# Side-chain swaps in a minibinder against a SAM-dependent methyltransferase

The surface that the binder covers on this SAM-dependent methyltransferase has three parts: a largely helical stretch near the N terminus, a loop rich in small hydrophobic residues, and a later loop running through glycine, proline, histidine and arginine. The 94-residue minibinder meets them with its sheet, its loops and a helix. All structures and binding changes here are computed, not measured: a model scores predicted interfaces.

Target sequence: MTTADVSHAYSQRADEYVAAVGHIEAVHPADLELVREWAAGLEGELIDAGCGPGHWTSFLQDHGASVEGVDLVPTFISQAKARYPGVPFRVGTLDDLKAPDASLGGILAWYSIIHMTPAEVAAALREFARCVWPGGGLLLGFFEGLQLESFPHAVVPAYYWPIEELSRRLSAAGFETVETHSRVGPGHRPHGAIAARRFDHSQKDENAHAS

Starting binder sequence: MIIFLEIKEEDGDDKIYFEFEGKEYYVKLDPKDRGIFFVKNAKTDKFLIPITLDGDKVWADAFFYKYEKLMFDLLEFINNSEEILDILRKAKRR

Predicted starting complex, target first:
Amino acid sequence: MTTADVSHAYSQRADEYVAAVGHIEAVHPADLELVREWAAGLEGELIDAGCGPGHWTSFLQDHGASVEGVDLVPTFISQAKARYPGVPFRVGTLDDLKAPDASLGGILAWYSIIHMTPAEVAAALREFARCVWPGGGLLLGFFEGLQLESFPHAVVPAYYWPIEELSRRLSAAGFETVETHSRVGPGHRPHGAIAARRFDHSQKDENAHAS
Amino acid sequence: MIIFLEIKEEDGDDKIYFEFEGKEYYVKLDPKDRGIFFVKNAKTDKFLIPITLDGDKVWADAFFYKYEKLMFDLLEFINNSEEILDILRKAKRR
């Protein structure tokens, strides 16, 4: 599954589906609290990486963050700009955010890695680590599973991630896991979230040595 | 509590009508995407909940806090009704 394939699939989805999942009113209250508290503990510029139609970017800005939304899907960016005209958005990819080295206080990636292969996730995490300054934050939201495996998703195939496996890959990329969250419910795919902090450069060298 | 009402064929697709807490709703296939079924208010046609069929059961791929009770009860009802699942499977293959 390529970046272009994912962008094409989302562009062809029903407007009603995209509108329904891209609203802050659809978000679980625990996730609202987590994202709000996470951002409140950070300084500097944030990126909402994989912002979709922009509801998390707008939420973060409404709560005082300096934030920009980035998404690969041009249709989502057009919708986000129309809905939230005072909020900055741009088209971009997660493996090349076009931000300077160590220029960000944090990155939110909320359900934006779910269609990536494990190799593509590794590339995105490397780019996140390049952009986020030491001590800066990363918050991931994803489908949790007991094994790393793909599954059919409404739009295109997605991946379940074990929290331990994703934490290990975060550590290899230079992020220390600070807290993890899980949630299950009848008929819902399991939800996972990881909040992490960027190591300094000496920690990155130690992780590379362990491989 | 989900109360099954009826199944009607409209525009080549089956609509599955039910009642929840005194209001009528229906489930219908998304005409643009065979993998998505829309839950809508039967009176207003307002879209409420997307669900997807994956293997032998339906799933909510996103949480819908506003409709939490409806969503939980409906997913349980559908997943325990082989007749309804078969209707959704046929609609997906069409």

On the target, the helical stretch spans roughly Q12 to P29, and the two loops run from P152 to V156 and from G185 to R189. Each variant makes one swap in the parent, meaning the best binder so far.

1. M71I changes a methionine in the binder's helix that rests against target H188. The variant is about level with the parent by the score, and M71 stays. Isoleucine also reaches H188, and binder Y65 picks up a contact with target H28. Either hydrophobic shape, flexible or branched, seems adequate beside this histidine ring.

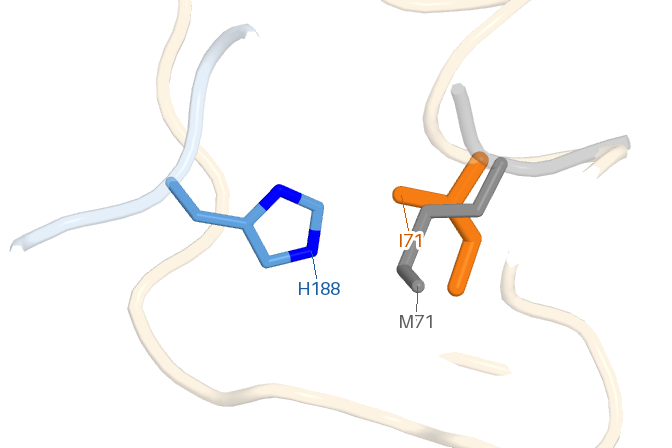
The M71I swap beside target H188, with the old side chain in gray, the new one in orange and the target in blue. The close-ups each come from a single predicted structure, whose polar contacts are dashed; the text follows the consensus of the predictions, so the two can differ.

2. D61E lengthens a binder loop aspartate that touches target H153, hydrogen bonds to the backbone of A154 and forms a salt bridge with R189. By the score this variant is inferior, so the aspartate is kept. Glutamate preserves the salt bridge, lies against all three residues and hydrogen bonds to H153, but the bond to the A154 backbone is gone. Charge alone is apparently not enough: the shorter side chain probably places its carboxylate where it can serve both target loops best.

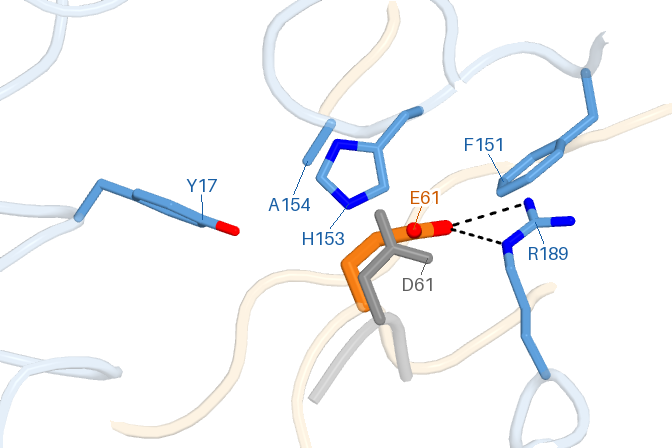
D61E among target Y17, F151, H153, A154 and R189.

3. P50V replaces a proline in a binder strand that sits against target Y17. The result is far inferior by the score and is set aside. The model cannot place this binder with confidence, so there are no new contacts to read. Valine is similar in size and ordinarily suits a strand, which suggests that proline's ring, or the backbone shape it imposes, is what matters here.

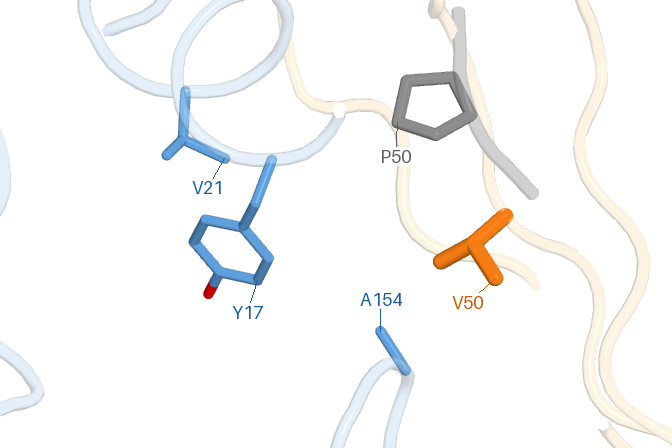
P50V with target Y17, V21 and A154.

4. Y65M takes the aromatic ring from a binder loop position that leans on target P29. Methionine proves inferior by the score, and Y65 remains. No reliable bound arrangement emerges for the variant. Aromatic rings often stack well on proline, and a flexible methionine may be a poor substitute for that flat face.

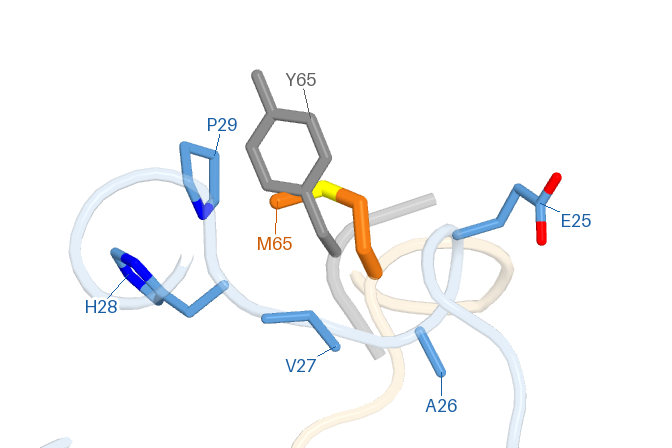
Y65M beside the target segment from E25 to P29.

5. F63H puts a smaller, more polar ring in the same binder loop, where phenylalanine contacts target H28 and H188. The score hardly separates the variant from the parent, which stands. The new histidine keeps only the H188 contact, while binder Y65 now touches target H28. That neighbor may compensate, or this position may simply not need the full hydrophobic ring.

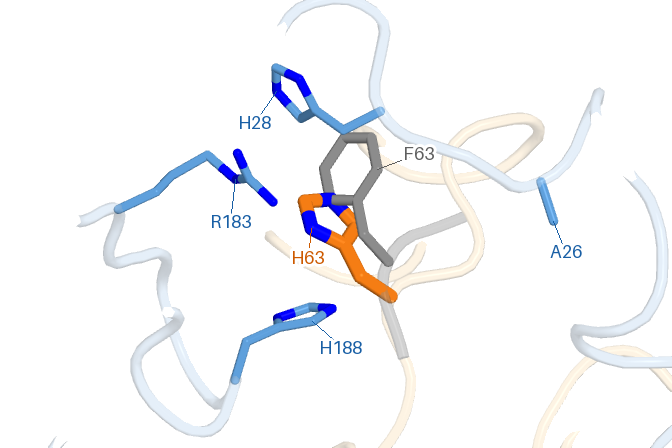
F63H with target A26, H28, R183 and H188.

6. F72Y adds a hydroxyl to a ring on the binder's helix that lies over target P186 and H188. The two designs are comparable by the score, so phenylalanine is retained. Tyrosine holds both contacts and extends to target G185. The shared ring probably does the useful work, with the extra reach adding little.

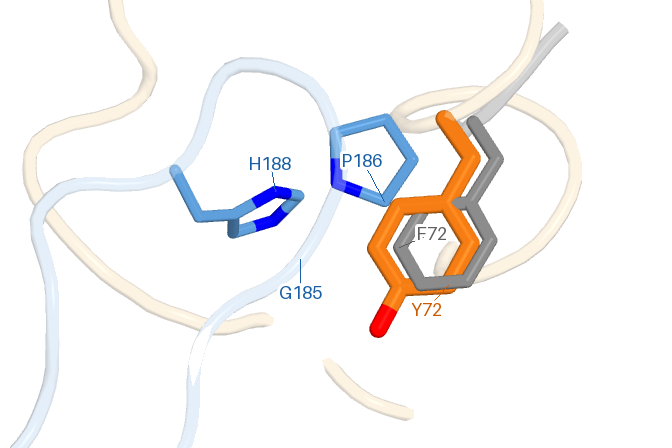
F72Y next to target G185, P186 and H188.

7. F72L exchanges that same ring, with its contacts to target P186 and H188, for a branched aliphatic side chain. This variant is inferior by the score and is dropped. Its position on the target is uncertain. Since tyrosine is tolerated and leucine fares worse, I infer that this part of the target loop prefers a broad aromatic face to hydrophobicity alone.

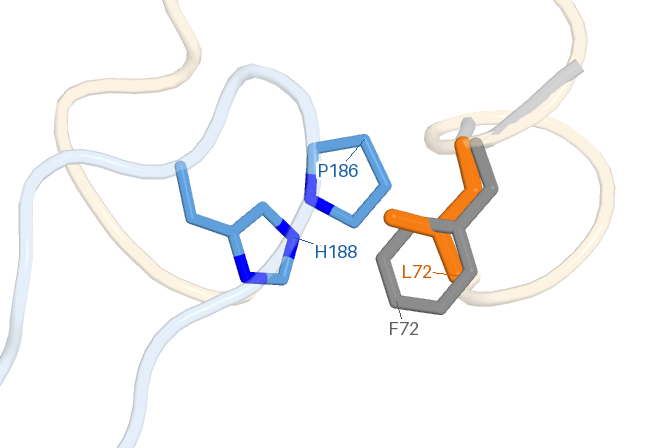
F72L with target P186 and H188.

8. A62M enlarges a binder loop alanine that only grazes target H188. By the score the variant is far superior, and it becomes the parent. Methionine reaches V21 on the target's helical stretch, and binder Y65 gains a contact with target H28. The likely explanation is that a long, adaptable hydrophobic chain fills space that alanine leaves empty. The Y65 contact is a less convincing cause, since it also appears with M71I and F63H without a benefit.

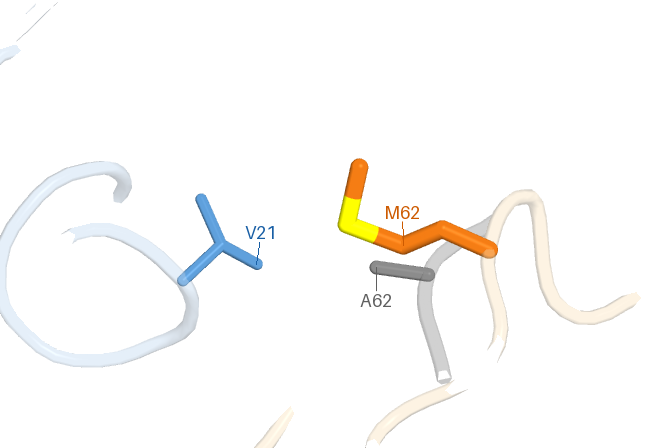
A62M and target V21.

9. L75N, made with M62 now in place, introduces an amide where a leucine on the binder's helix covers target G187. It comes out far inferior by the score and is not kept. The prediction gives no trustworthy pose to inspect. Glycine offers a bare stretch of backbone for a nonpolar side chain to lie on, and asparagine may be too short and too costly to strip of water there. It is also a poorer helix former.

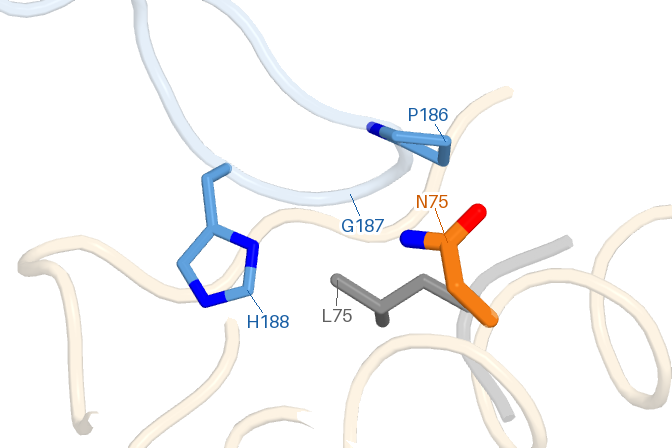
L75N near target P186, G187 and H188.

10. L75M replaces the same leucine over target G187 with a longer, unbranched side chain. This one is superior by the score, and M75 joins M62 in the parent. Methionine still covers G187. Elsewhere, binder F63 leaves target R183, V184 and G185, which it touches in the previous parent, for target H28, and binder F64 gains target H23. Taken with the asparagine result, this suggests that the position needs a nonpolar chain, and that a flexible one may let the neighboring interface settle better.

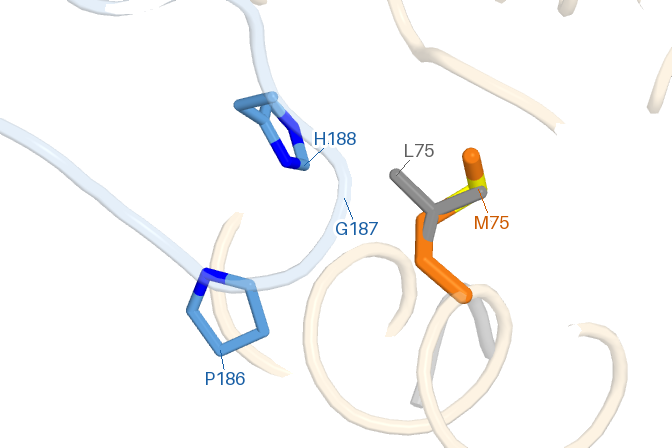
L75M near target P186, G187 and H188.

11. D30V removes the charge from a binder loop aspartate that, in the current parent, forms a salt bridge with target R13. The swap is inferior by the score, so D30 stays. Valine makes no persistent contact with the target. The simplest reading is that an ion pair is lost and nothing replaces it.

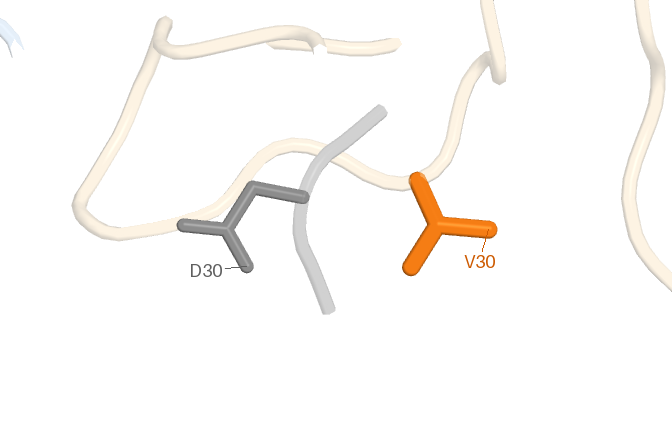
D30V, with the old binder laid onto the new pose and no target residue near enough to draw.

12. D33K reverses the charge of another aspartate in that binder loop. It pairs with target R13 in the starting design, but in the parent it only brushes R13 and A154. The variant is superior by the score, and K33 is carried forward with M62 and M75. Lysine hydrogen bonds to the backbone of target V155, while binder K32 comes to rest against target R13. An underused acid seems to have been traded for a donor long enough to reach a backbone carbonyl.

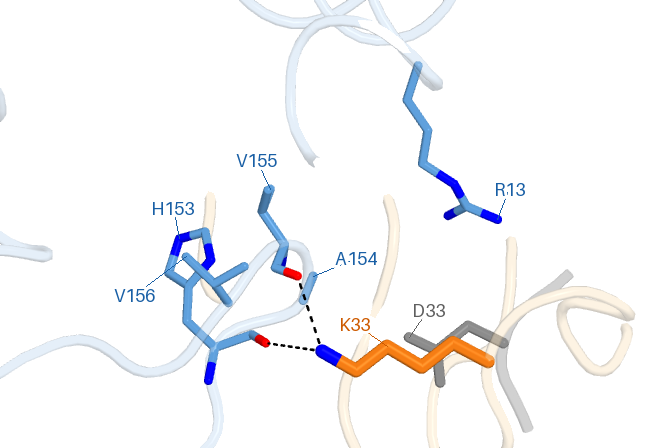
D33K with target R13 and the loop from H153 to V156.

13. K15I changes a lysine on a binder strand that has no lasting contact with the target. By the score it is essentially a tie, and the parent is unchanged. Isoleucine does not engage the target either. Although a branched residue generally suits a strand, that seems to count for little this far from the interface.

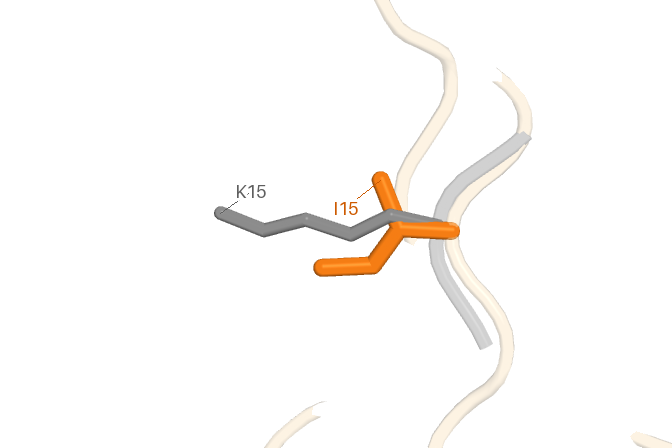
K15I, with no target residue close enough to be shown.

14. P50K puts a long, charged side chain in place of the binder's strand proline, which in this parent sits against target A154. The variant is inferior by a wide margin in the score, and proline stays. No dependable model of the complex results. Burying a charge could be part of the cost, but nonpolar valine also fares very badly here, so loss of the proline's own geometry is the more economical explanation.

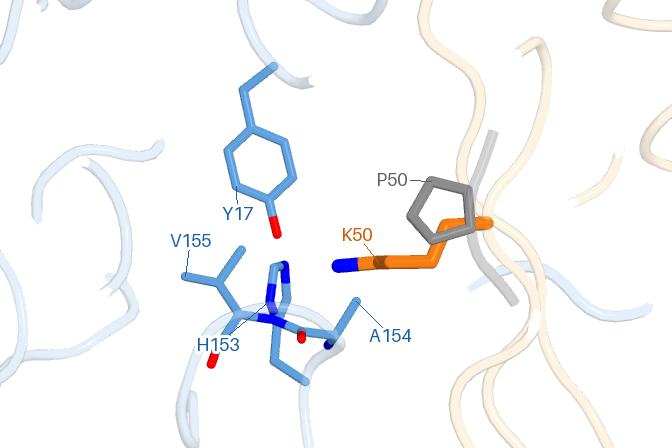
The P50K variant laid onto the earlier design's pose, with target Y17, H153, A154 and V155.

15. K32D turns the binder loop lysine lying against target R13 into an acid. It ranks as inferior by the score, and K32 is retained. Aspartate does form a salt bridge with R13, so the contacts do not readily explain the result. Perhaps an exposed ion pair is worth less than packing along the lysine chain, especially with the binder's acidic D30 already nearby.

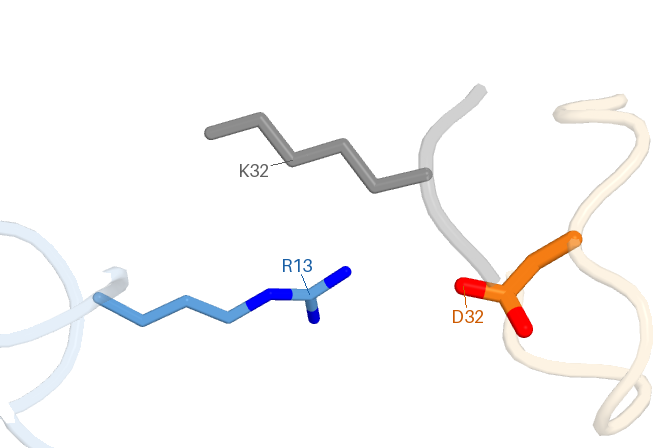
K32D and target R13, with the old binder laid onto the new pose.

16. N79D places a negative charge on the binder's helix, at an asparagine that just skims target G187. The score shows it to be inferior, and the swap is discarded. Aspartate has no stable target contact, although binder W59 now touches G187. Such small changes leave the cause unclear; a carboxylate without a partner may be unwelcome at the edge of this patch.

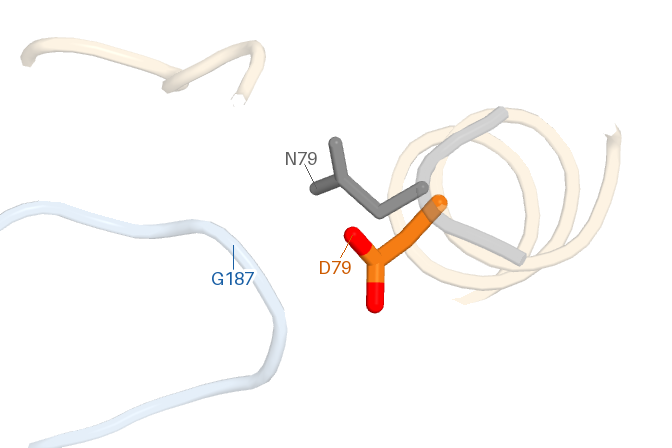
N79D and target G187.

17. M71H substitutes a polar ring for the binder's helix methionine, which by now has only a glancing contact with target H188. Histidine is inferior by the score, leaving M71 in place. It touches H188 just as lightly, so the contacts offer no explanation. Given that isoleucine is tolerated in the starting design, hydrophobic character may matter here, possibly for the binder's own packing.

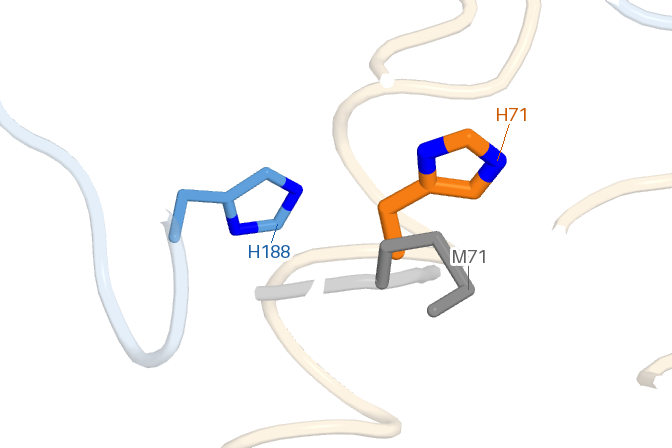
M71H beside target H188.

The best design of the series is A62M+L75M+D33K. It is far superior to the start by the score, and its interface is predicted with confidence.

Final binder sequence: MIIFLEIKEEDGDDKIYFEFEGKEYYVKLDPKKRGIFFVKNAKTDKFLIPITLDGDKVWADMFFYKYEKLMFDLMEFINNSEEILDILRKAKRR

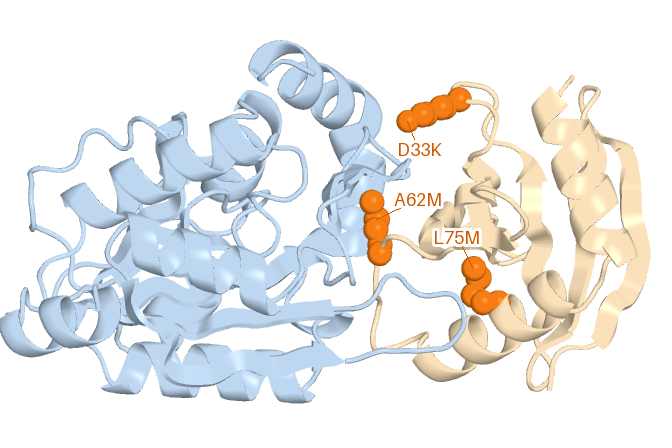
The whole final complex, with the target in pale blue, the binder in pale orange and the side chains of A62M+L75M+D33K as orange spheres.

The predictions favor a binder that surrounds a precise polar anchor with hydrophobic contacts. The anchor is binder D61, a short acid linking the backbone of target A154 to target R189. In the model it is supported by binder D54, which also pairs with R189, and by binder W59 and the backbone of A60 along the same target loop, though these three positions are untested. Against target G185 to H188, the preference is for an aromatic ring at binder position 72 and a long nonpolar chain at 75, where methionine is the best of those tried.

Along the target's helical stretch, the predictions favor methionine at binder position 62, reaching target Y17 and V21, and tyrosine at 65 against target H28 and P29. Binder position 50 is best left as proline. At the rim, the favored binder has an acid at 30 and a lysine at 32, both meeting target R13, and a lysine at 33 to reach the backbone of target V155.

There is some latitude in the binder for histidine at 63, tyrosine at 72 and isoleucine at 15 or 71. Predicted binding suffers most from replacing P50 or putting a short polar residue at 75. The other things to avoid are lengthening the acid at 61, removing the rings at 65 or 72, losing the acid at 30, adding one at 32 or 79, and placing histidine at 71.